Redesigning a minibinder against a STAS/SEC14 domain protein

The surface this binder covers is a mostly helical face of a STAS/SEC14 domain-containing protein from Burkholderiales, where aromatic and aliphatic side chains lie among charged ones. The binder is a helical miniprotein of 70 residues. Nothing here was measured: the structures and all changes in binding are a model's predictions.

Target sequence: MNEQVWVECVGDLIVARMRGTVSAQVLQDCQERVVTLARDSGRERVLYDALEMDPPSVDLTFEQRKLDAALGGLRLRRAIVVPNSRLAYLARLAFGEGEYRVFYSDMVAAVKWLSGSLPGV

Starting binder: SAFEEARKELKTLIDIAEEFVNTPVKKSFSKEEKKKIAKNFLEEFSEFDPSVPTEEDREKIEKALEKIVQ

In silico complex, binder last:
């Protein structure tokens, strides 16, 4: 198990946690594990916990954007929890399509949003 | 204050946009994708209250982003 990335099911959610300086290969591994769990379990709600993640380069952010675009027909609601404005902007670059929302250090709000049936406001 | 917070957010956006402008096109990051993202930055920049960006901010970052767009 990669200590920088931890992916598991927690209740109705897939939780993907990232720590430290994350490489492109680690991002790819994380995404593959999320997709596998979503496909195998039928879960459609993902919590990306980036609270302990070092700020990635813009280049690495574009790698995540490519991975996110490759989801194809797999429809996932994604909440991204970040510790600061830089990661918030980078998350919006990385997850620019589909249903997602960025939360500033507010894990409780992220979980509530994932659990709700809100129209995406 | 709300103005000071907005200036801080703008500075963060400008720093990221400058890094983006300097990120080269490559196999995993095409020229067409760079144009699309540059448009998104311009939209983000435009959502700030007009009093927050200085004219210098606009000249510096908007020109670079517009050049990428075409």
């Amino acid at each position: 198990m990669n200590e920088q990335v931890w992916v598991e099911c927690v209740g109705d959610l897939i939780v993907a946690r990232m720590r430290g300086t994350v490489s492109a290969q680690v991002l790819q591994d994380c995404q593959e594990r999320v997709v596998t769990l979503a496909r195998d379990s039928g879960r459609e709600r993902v919590l990306y916990d980036a609270l302990e993640m070092d700020p990635p380069s813009v280049d690495l952010t574009f790698e995540q954007r490519k991975l996110d675009a490759a989801l194809g027909g797999l429809r996932l609601r994604r909440a991204i929890v970040v510790p600061n404005s830089r990661l918030a902007y980078l998350a919006r670059l990385a997850f620019g399509e589909g249903e997602y929302r960025v939360f500033y250090s507010d894990m409780v709000a992220a979980v509530k949003w994932l659990s709700g049936s809100l129209p995406g406001v | 204050s709300a103005f000071e917070e907005a200036r801080k957010e703008l500075k963060t956006l400008i720093d990221i946009a400058e890094e983006f402008v300097n990120t080269p096109v490559k196999k995993s990051f095409s020229k067409e994708e760079k144009k699309k993202i540059a448009k998104n930055f311009l939209e983000e920049f435009s959502e700030f209250d007009p009093s927050v960006p200085t004219e210098e901010d606009r000249e510096k970052i908007e020109k670079a982003l517009e050049k990428i767009v075409q």

One target helix presents Val58, Asp59, Phe62, Glu63, Arg65 and Lys66, and another presents Ser85, Arg86, Tyr89, Leu90, Arg92 and Leu93. The binder meets them with its first and third helices and the segment between. Each variant is built on the working design, the best so far, and compared with it. All replacements are in the binder.

1. With E9L+F29Y, computed binding goes down. The binder's Glu9, in helix 1, only grazes the target's Ser85 and Tyr89, while its loop residue Phe29 rests on the target's Phe62. The variant cannot be placed reliably on the target. A hydroxyl may be unwelcome in that aromatic contact, but either replacement could be responsible.

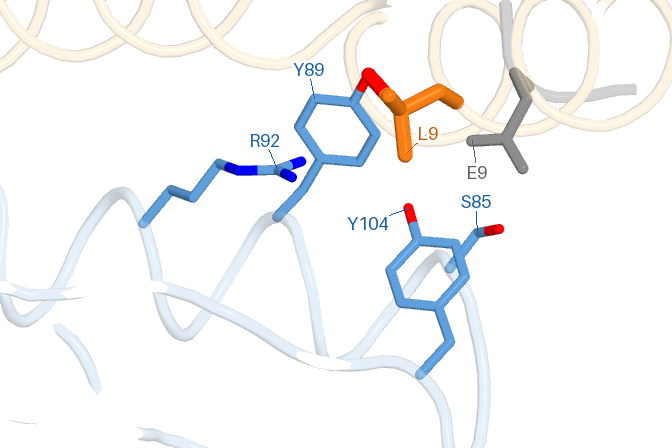
E9L near the target's Ser85 and Tyr89, with the old side chain gray, the new one orange and target residues blue. Each close-up shows one of several predicted models, with close polar atoms joined by dashes; some don't hold up in repeat predictions, and the text doesn't count them.

2. T12I leaves predicted binding about the same. Isoleucine lies against the target's Ser85, Arg86 and Tyr89 just as threonine does, while elsewhere the binder's Ser28 loses its hydrogen bond to the target's Glu63. Extra hydrophobicity at this helix 1 position seems to buy little, and Thr12 stays.

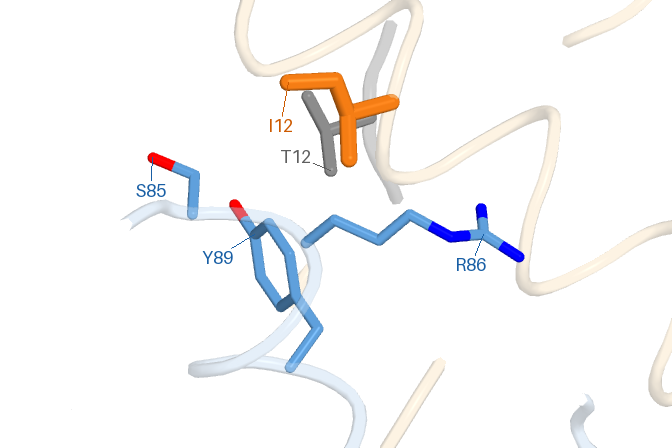
T12I beside the target's Ser85, Arg86 and Tyr89.

3. E19P+E44D is expected to hurt. The binder's Glu19 hydrogen-bonds to the backbone of the target's Val58 and forms a salt bridge with Arg86; its Glu44, in helix 3, just brushes the target's Tyr89 and Arg92. No dependable binding mode emerges. Proline can make neither of Glu19's polar interactions and may distort helix 1, though the variant does not isolate it.

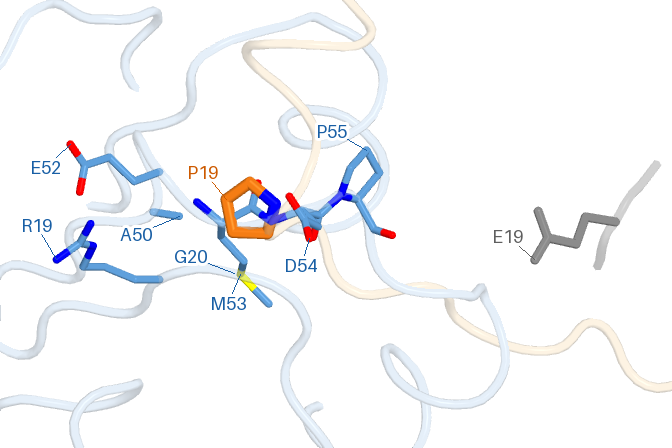
E19P, laid onto the earlier pose, with the target's Arg19, Glu52, Met53, Asp54 and Pro55.

4. V25I+S28A brings a predicted gain. In helix 2, Val25 has no consistent target contact, whereas Ile25 packs against the target's Asp59, Phe62 and Glu63 and makes a backbone hydrogen bond to Asp59. Ala28 trades serine's hydrogen bond to the target's Glu63 for a backbone bond to Lys66. Contacts along helix 1 also rearrange. The longer side chain at 25 plausibly fills space beside Phe62, but the credit belongs to the pair, and both enter the working design.

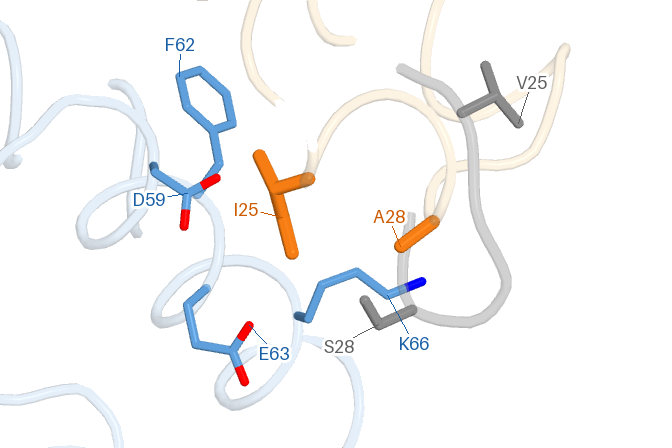
V25I+S28A with the target's Asp59, Phe62, Glu63 and Lys66, the old binder laid onto the new pose.

5. I16F is predicted to weaken binding greatly. Ile16, in helix 1, sits against the target's Leu90, and with phenylalanine there the complex becomes uncertain. Both residues are hydrophobic, so the likely problem is shape: a broad, rigid ring may not fit where a compact branched chain does.

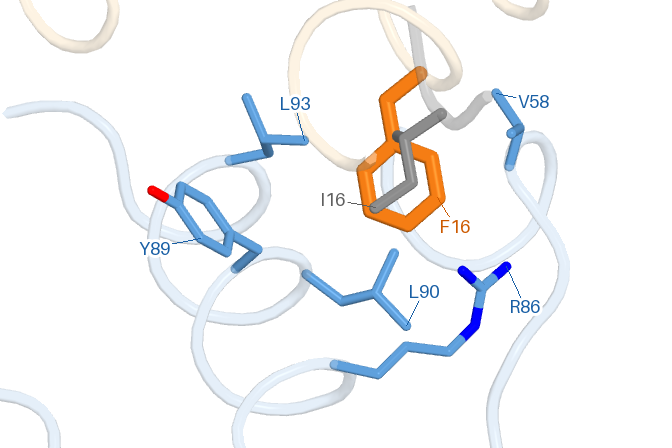
I16F among the target's Val58, Arg86, Tyr89, Leu90 and Leu93.

6. Computed binding falls sharply with F29H. The binder's Phe29 now contacts the target's Phe62, Arg65 and Lys66, and the histidine variant finds no convincing position on the target. A smaller, polar ring is probably a poor partner for Phe62 and the hydrocarbon stems of those basic residues. The earlier tyrosine variant is consistent with that reading.

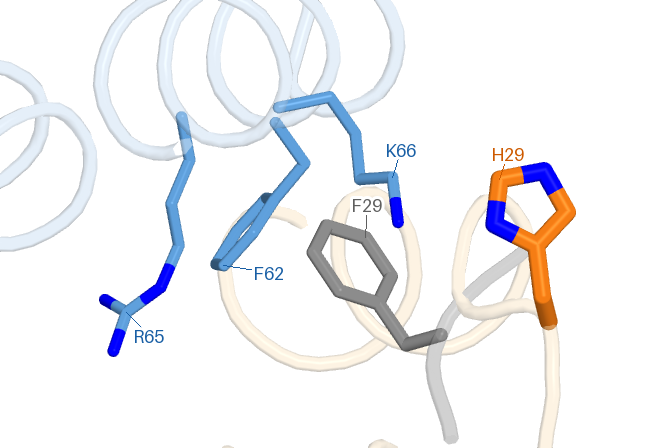
F29H, laid onto the earlier pose, beside the target's Phe62, Arg65 and Lys66.

7. F41H+E44D gives a large predicted loss. In helix 3, Phe41 spans the target's Phe62 and Leu93, while Glu44 now leans on the target's Tyr89 and forms a salt bridge with Arg92. The new contacts cannot be assigned with confidence. Histidine puts polarity into a hydrophobic site and aspartate shortens the reach toward Tyr89 and Arg92; either could matter.

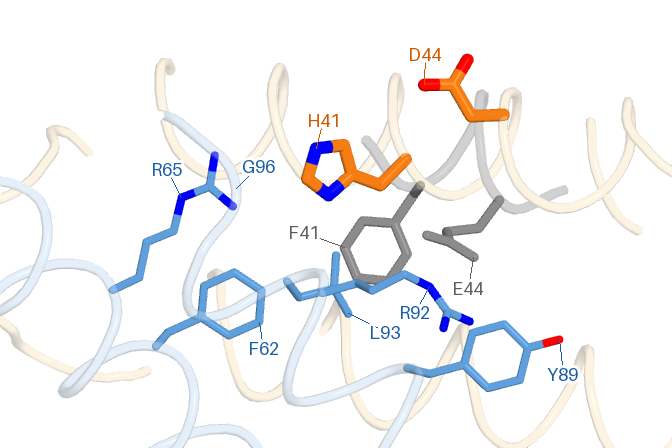
F41H+E44D, laid onto the earlier pose, with the target's Phe62, Tyr89, Arg92 and Leu93.

8. For T23N+I25N, computed binding is essentially unchanged. Asn23 keeps threonine's hydrogen bond from the binder's loop to the target's Asp59. Asn25 also bonds to Asp59 but gives up isoleucine's packing, and the binder's Thr12 and Ile16 regain contact with the target's Tyr89. These changes may offset one another, so isoleucine is apparently not the only workable residue at 25. The working design stays as it is.

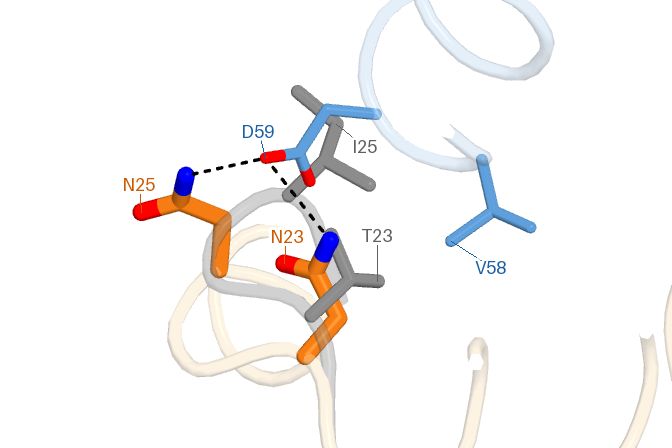
T23N+I25N beside the target's Val58 and Asp59, the old binder laid onto the new pose.

9. I16V+K36R is predicted to impair binding. The shorter Val16 touches the target's Tyr89 instead of Leu90. In helix 3, Arg36 preserves lysine's salt bridge to the target's Glu97 but comes close to the like-charged Arg65. Lost packing and added repulsion are both reasonable explanations, and this variant cannot separate them.

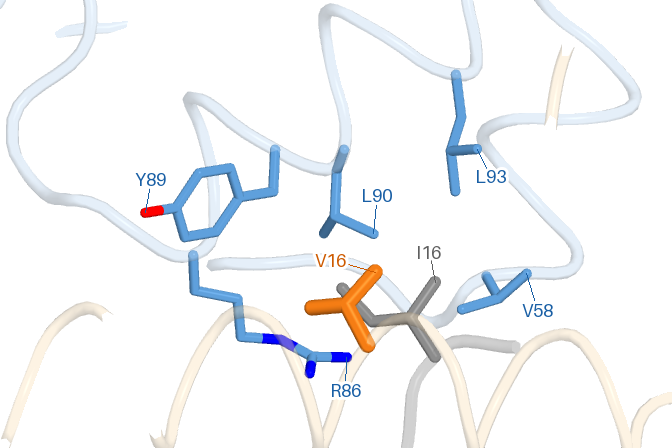
I16V among the target's Val58, Arg86, Tyr89, Leu90 and Leu93.

10. E44H is expected to hurt badly. It removes the glutamate that lies along the target's Tyr89 and pairs with Arg92, and no reliable complex is obtained. Histidine lacks the negative charge, and its stiff ring may also be unable to follow the path of a slender, flexible side chain.

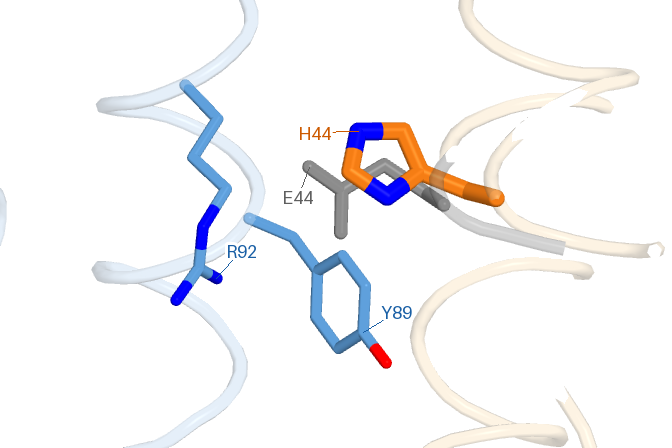
E44H beside the target's Tyr89 and Arg92.

11. With T23S, computed binding goes up substantially. Serine makes the same hydrogen bond to the target's Asp59 as threonine, and the only other change is that the binder's Ile25 loses its backbone bond to Asp59. The contacts do not explain the gain, although shedding a methyl group might let the loop settle more easily. Ser23 joins the working design.

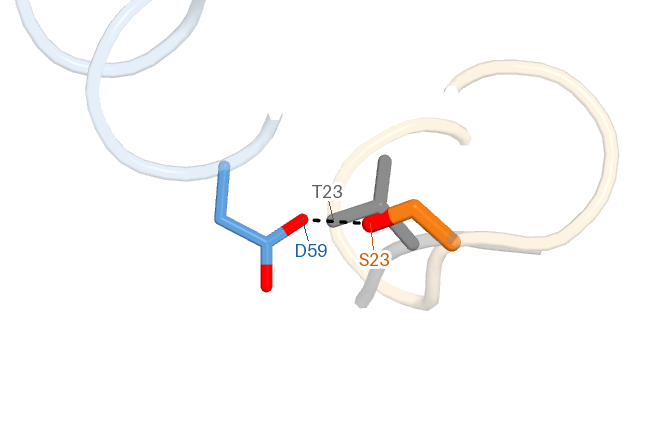
T23S beside the target's Asp59.

12. D15E produces a predicted loss. Neither aspartate nor glutamate at this helix 1 position makes a lasting contact with the target, and the charge is unchanged. The interface offers no explanation, and Asp15 is retained.

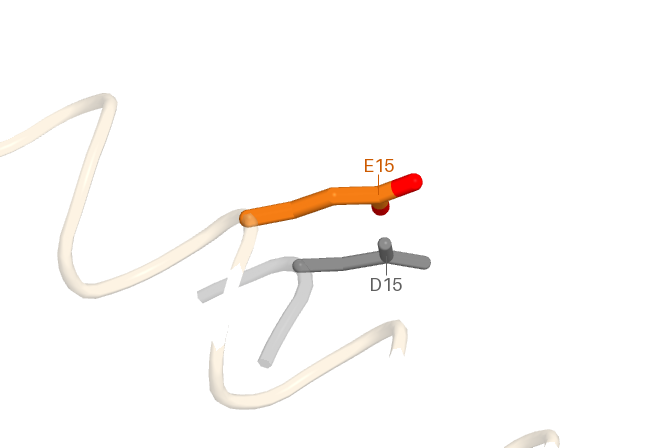
D15E, with no target residue near enough to be drawn.

13. Computed binding drops steeply with E9K+N40H. In the working design, Glu9 touches the target's Ser85 and hydrogen-bonds to Tyr89, while Asn40, in helix 3, hydrogen-bonds to the target's Arg65. The variant docks differently, with Lys9 grazing the target's Glu97 and His40 meeting Asp59 and Phe62. The charge reversal or the lost Arg65 bond could each disfavor the original arrangement.

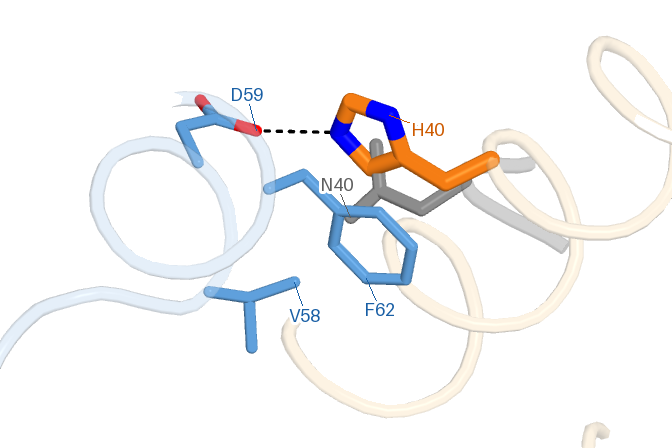
N40H with the target's Val58, Asp59 and Phe62, the old binder laid onto the new pose.

14. N40Y is predicted to impair binding severely. Tyrosine gives up the hydrogen bond to the target's Arg65, instead bonding to the backbone of Tyr89 and lying against Arg92 and Leu93. Meanwhile the binder's Ile37 leaves the target's Arg65 and its Phe41 leaves Phe62. The bulky ring appears to make its own contacts at the expense of the way helix 3 is seated.

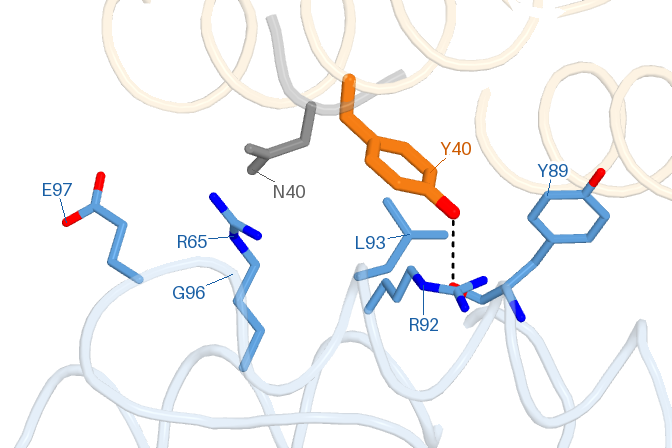
N40Y among the target's Arg65, Tyr89, Arg92 and Leu93.

15. T12A+F20P leads to a large predicted loss. The binder's Thr12 touches the target's Arg86, and its Phe20 covers Val58 and Phe62. The variant has no well-defined placement. Proline strips away an aromatic contact and may disturb helix 1, making it the likelier cause, though alanine is not tested alone.

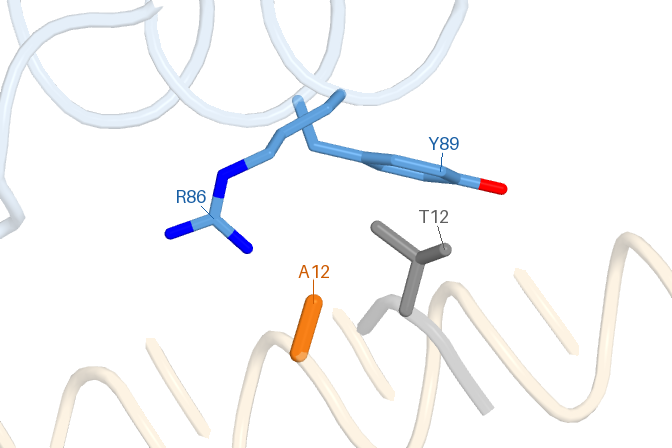
T12A, laid onto the earlier pose, beside the target's Arg86 and Tyr89.

16. I16V+F20M is expected to weaken binding markedly. These residues lie a turn apart on helix 1, Ile16 against the target's Arg86 and Leu90, and Phe20 against Val58 and Phe62. How the variant would dock is unclear. Both replacements are hydrophobic, which suggests that this patch also needs the right volume and shape, at one position or both.

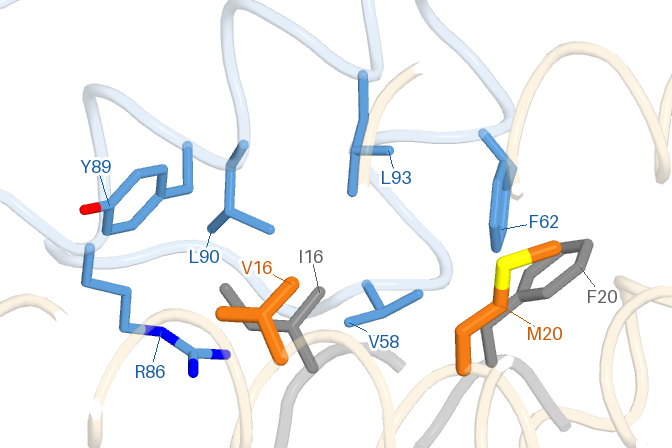
I16V+F20M with the target's Val58, Phe62, Arg86 and Leu90.

17. E44M is predicted to strengthen binding greatly. Methionine loses the salt bridge to the target's Arg92 but keeps the packing against Tyr89 and Arg92 and extends it to Leu93. The binder's Glu47 takes over the salt bridge, while its Glu9 loses the bond to Tyr89 and its Phe41 leaves Phe62. Given the histidine and aspartate variants, position 44 seems to suit a long, flexible chain, preferably nonpolar, with the charge supplied nearby. Met44 is kept.

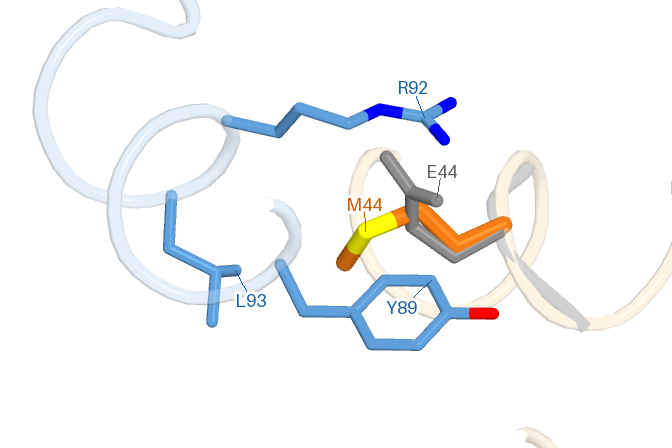
E44M against the target's Tyr89, Arg92 and Leu93.

The best design overall carries T23S+V25I+S28A+E44M. Its predicted binding is far better than that of the starting design, and its interface is modelled with confidence.

Final binder: SAFEEARKELKTLIDIAEEFVNSPIKKAFSKEEKKKIAKNFLEMFSEFDPSVPTEEDREKIEKALEKIVQ

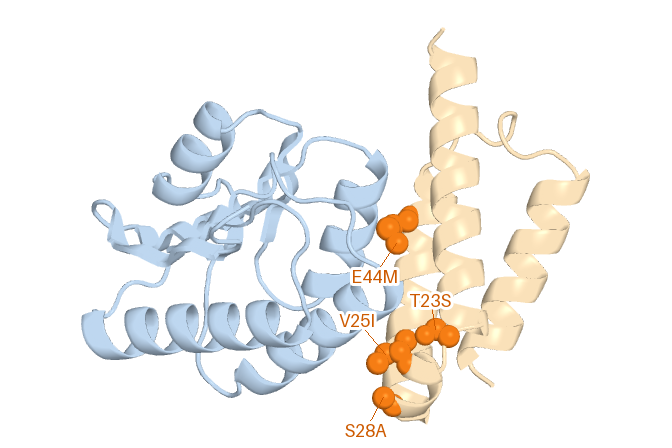
The final complex, with the target pale blue, the binder pale orange and the side chains that differ from the start as orange spheres.

The predictions favor a binder that covers two hydrophobic areas with closely fitted side chains. Around the target's Val58 and Phe62, that means phenylalanines at binder positions 20 and 29, supported by Ile37 and the Ile25 and Ala28 pair. Across the target's Tyr89, Leu90 and Leu93, it means Leu13, a medium-sized branched Ile16, an aromatic Phe41 and a flexible Met44. Around these areas, the favored design offers polar partners to the target's charges: a small Ser23 for Asp59, Asn40 for Arg65, Glu19 for Arg86 and Glu47 for Arg92.

The same predictions argue against bulky rings at 16 and 40 and histidine at 29 and 44. Prolines in helix 1, valine at 16, histidine at 41 and aspartate at 44 are also suspect, though each appears only alongside another replacement.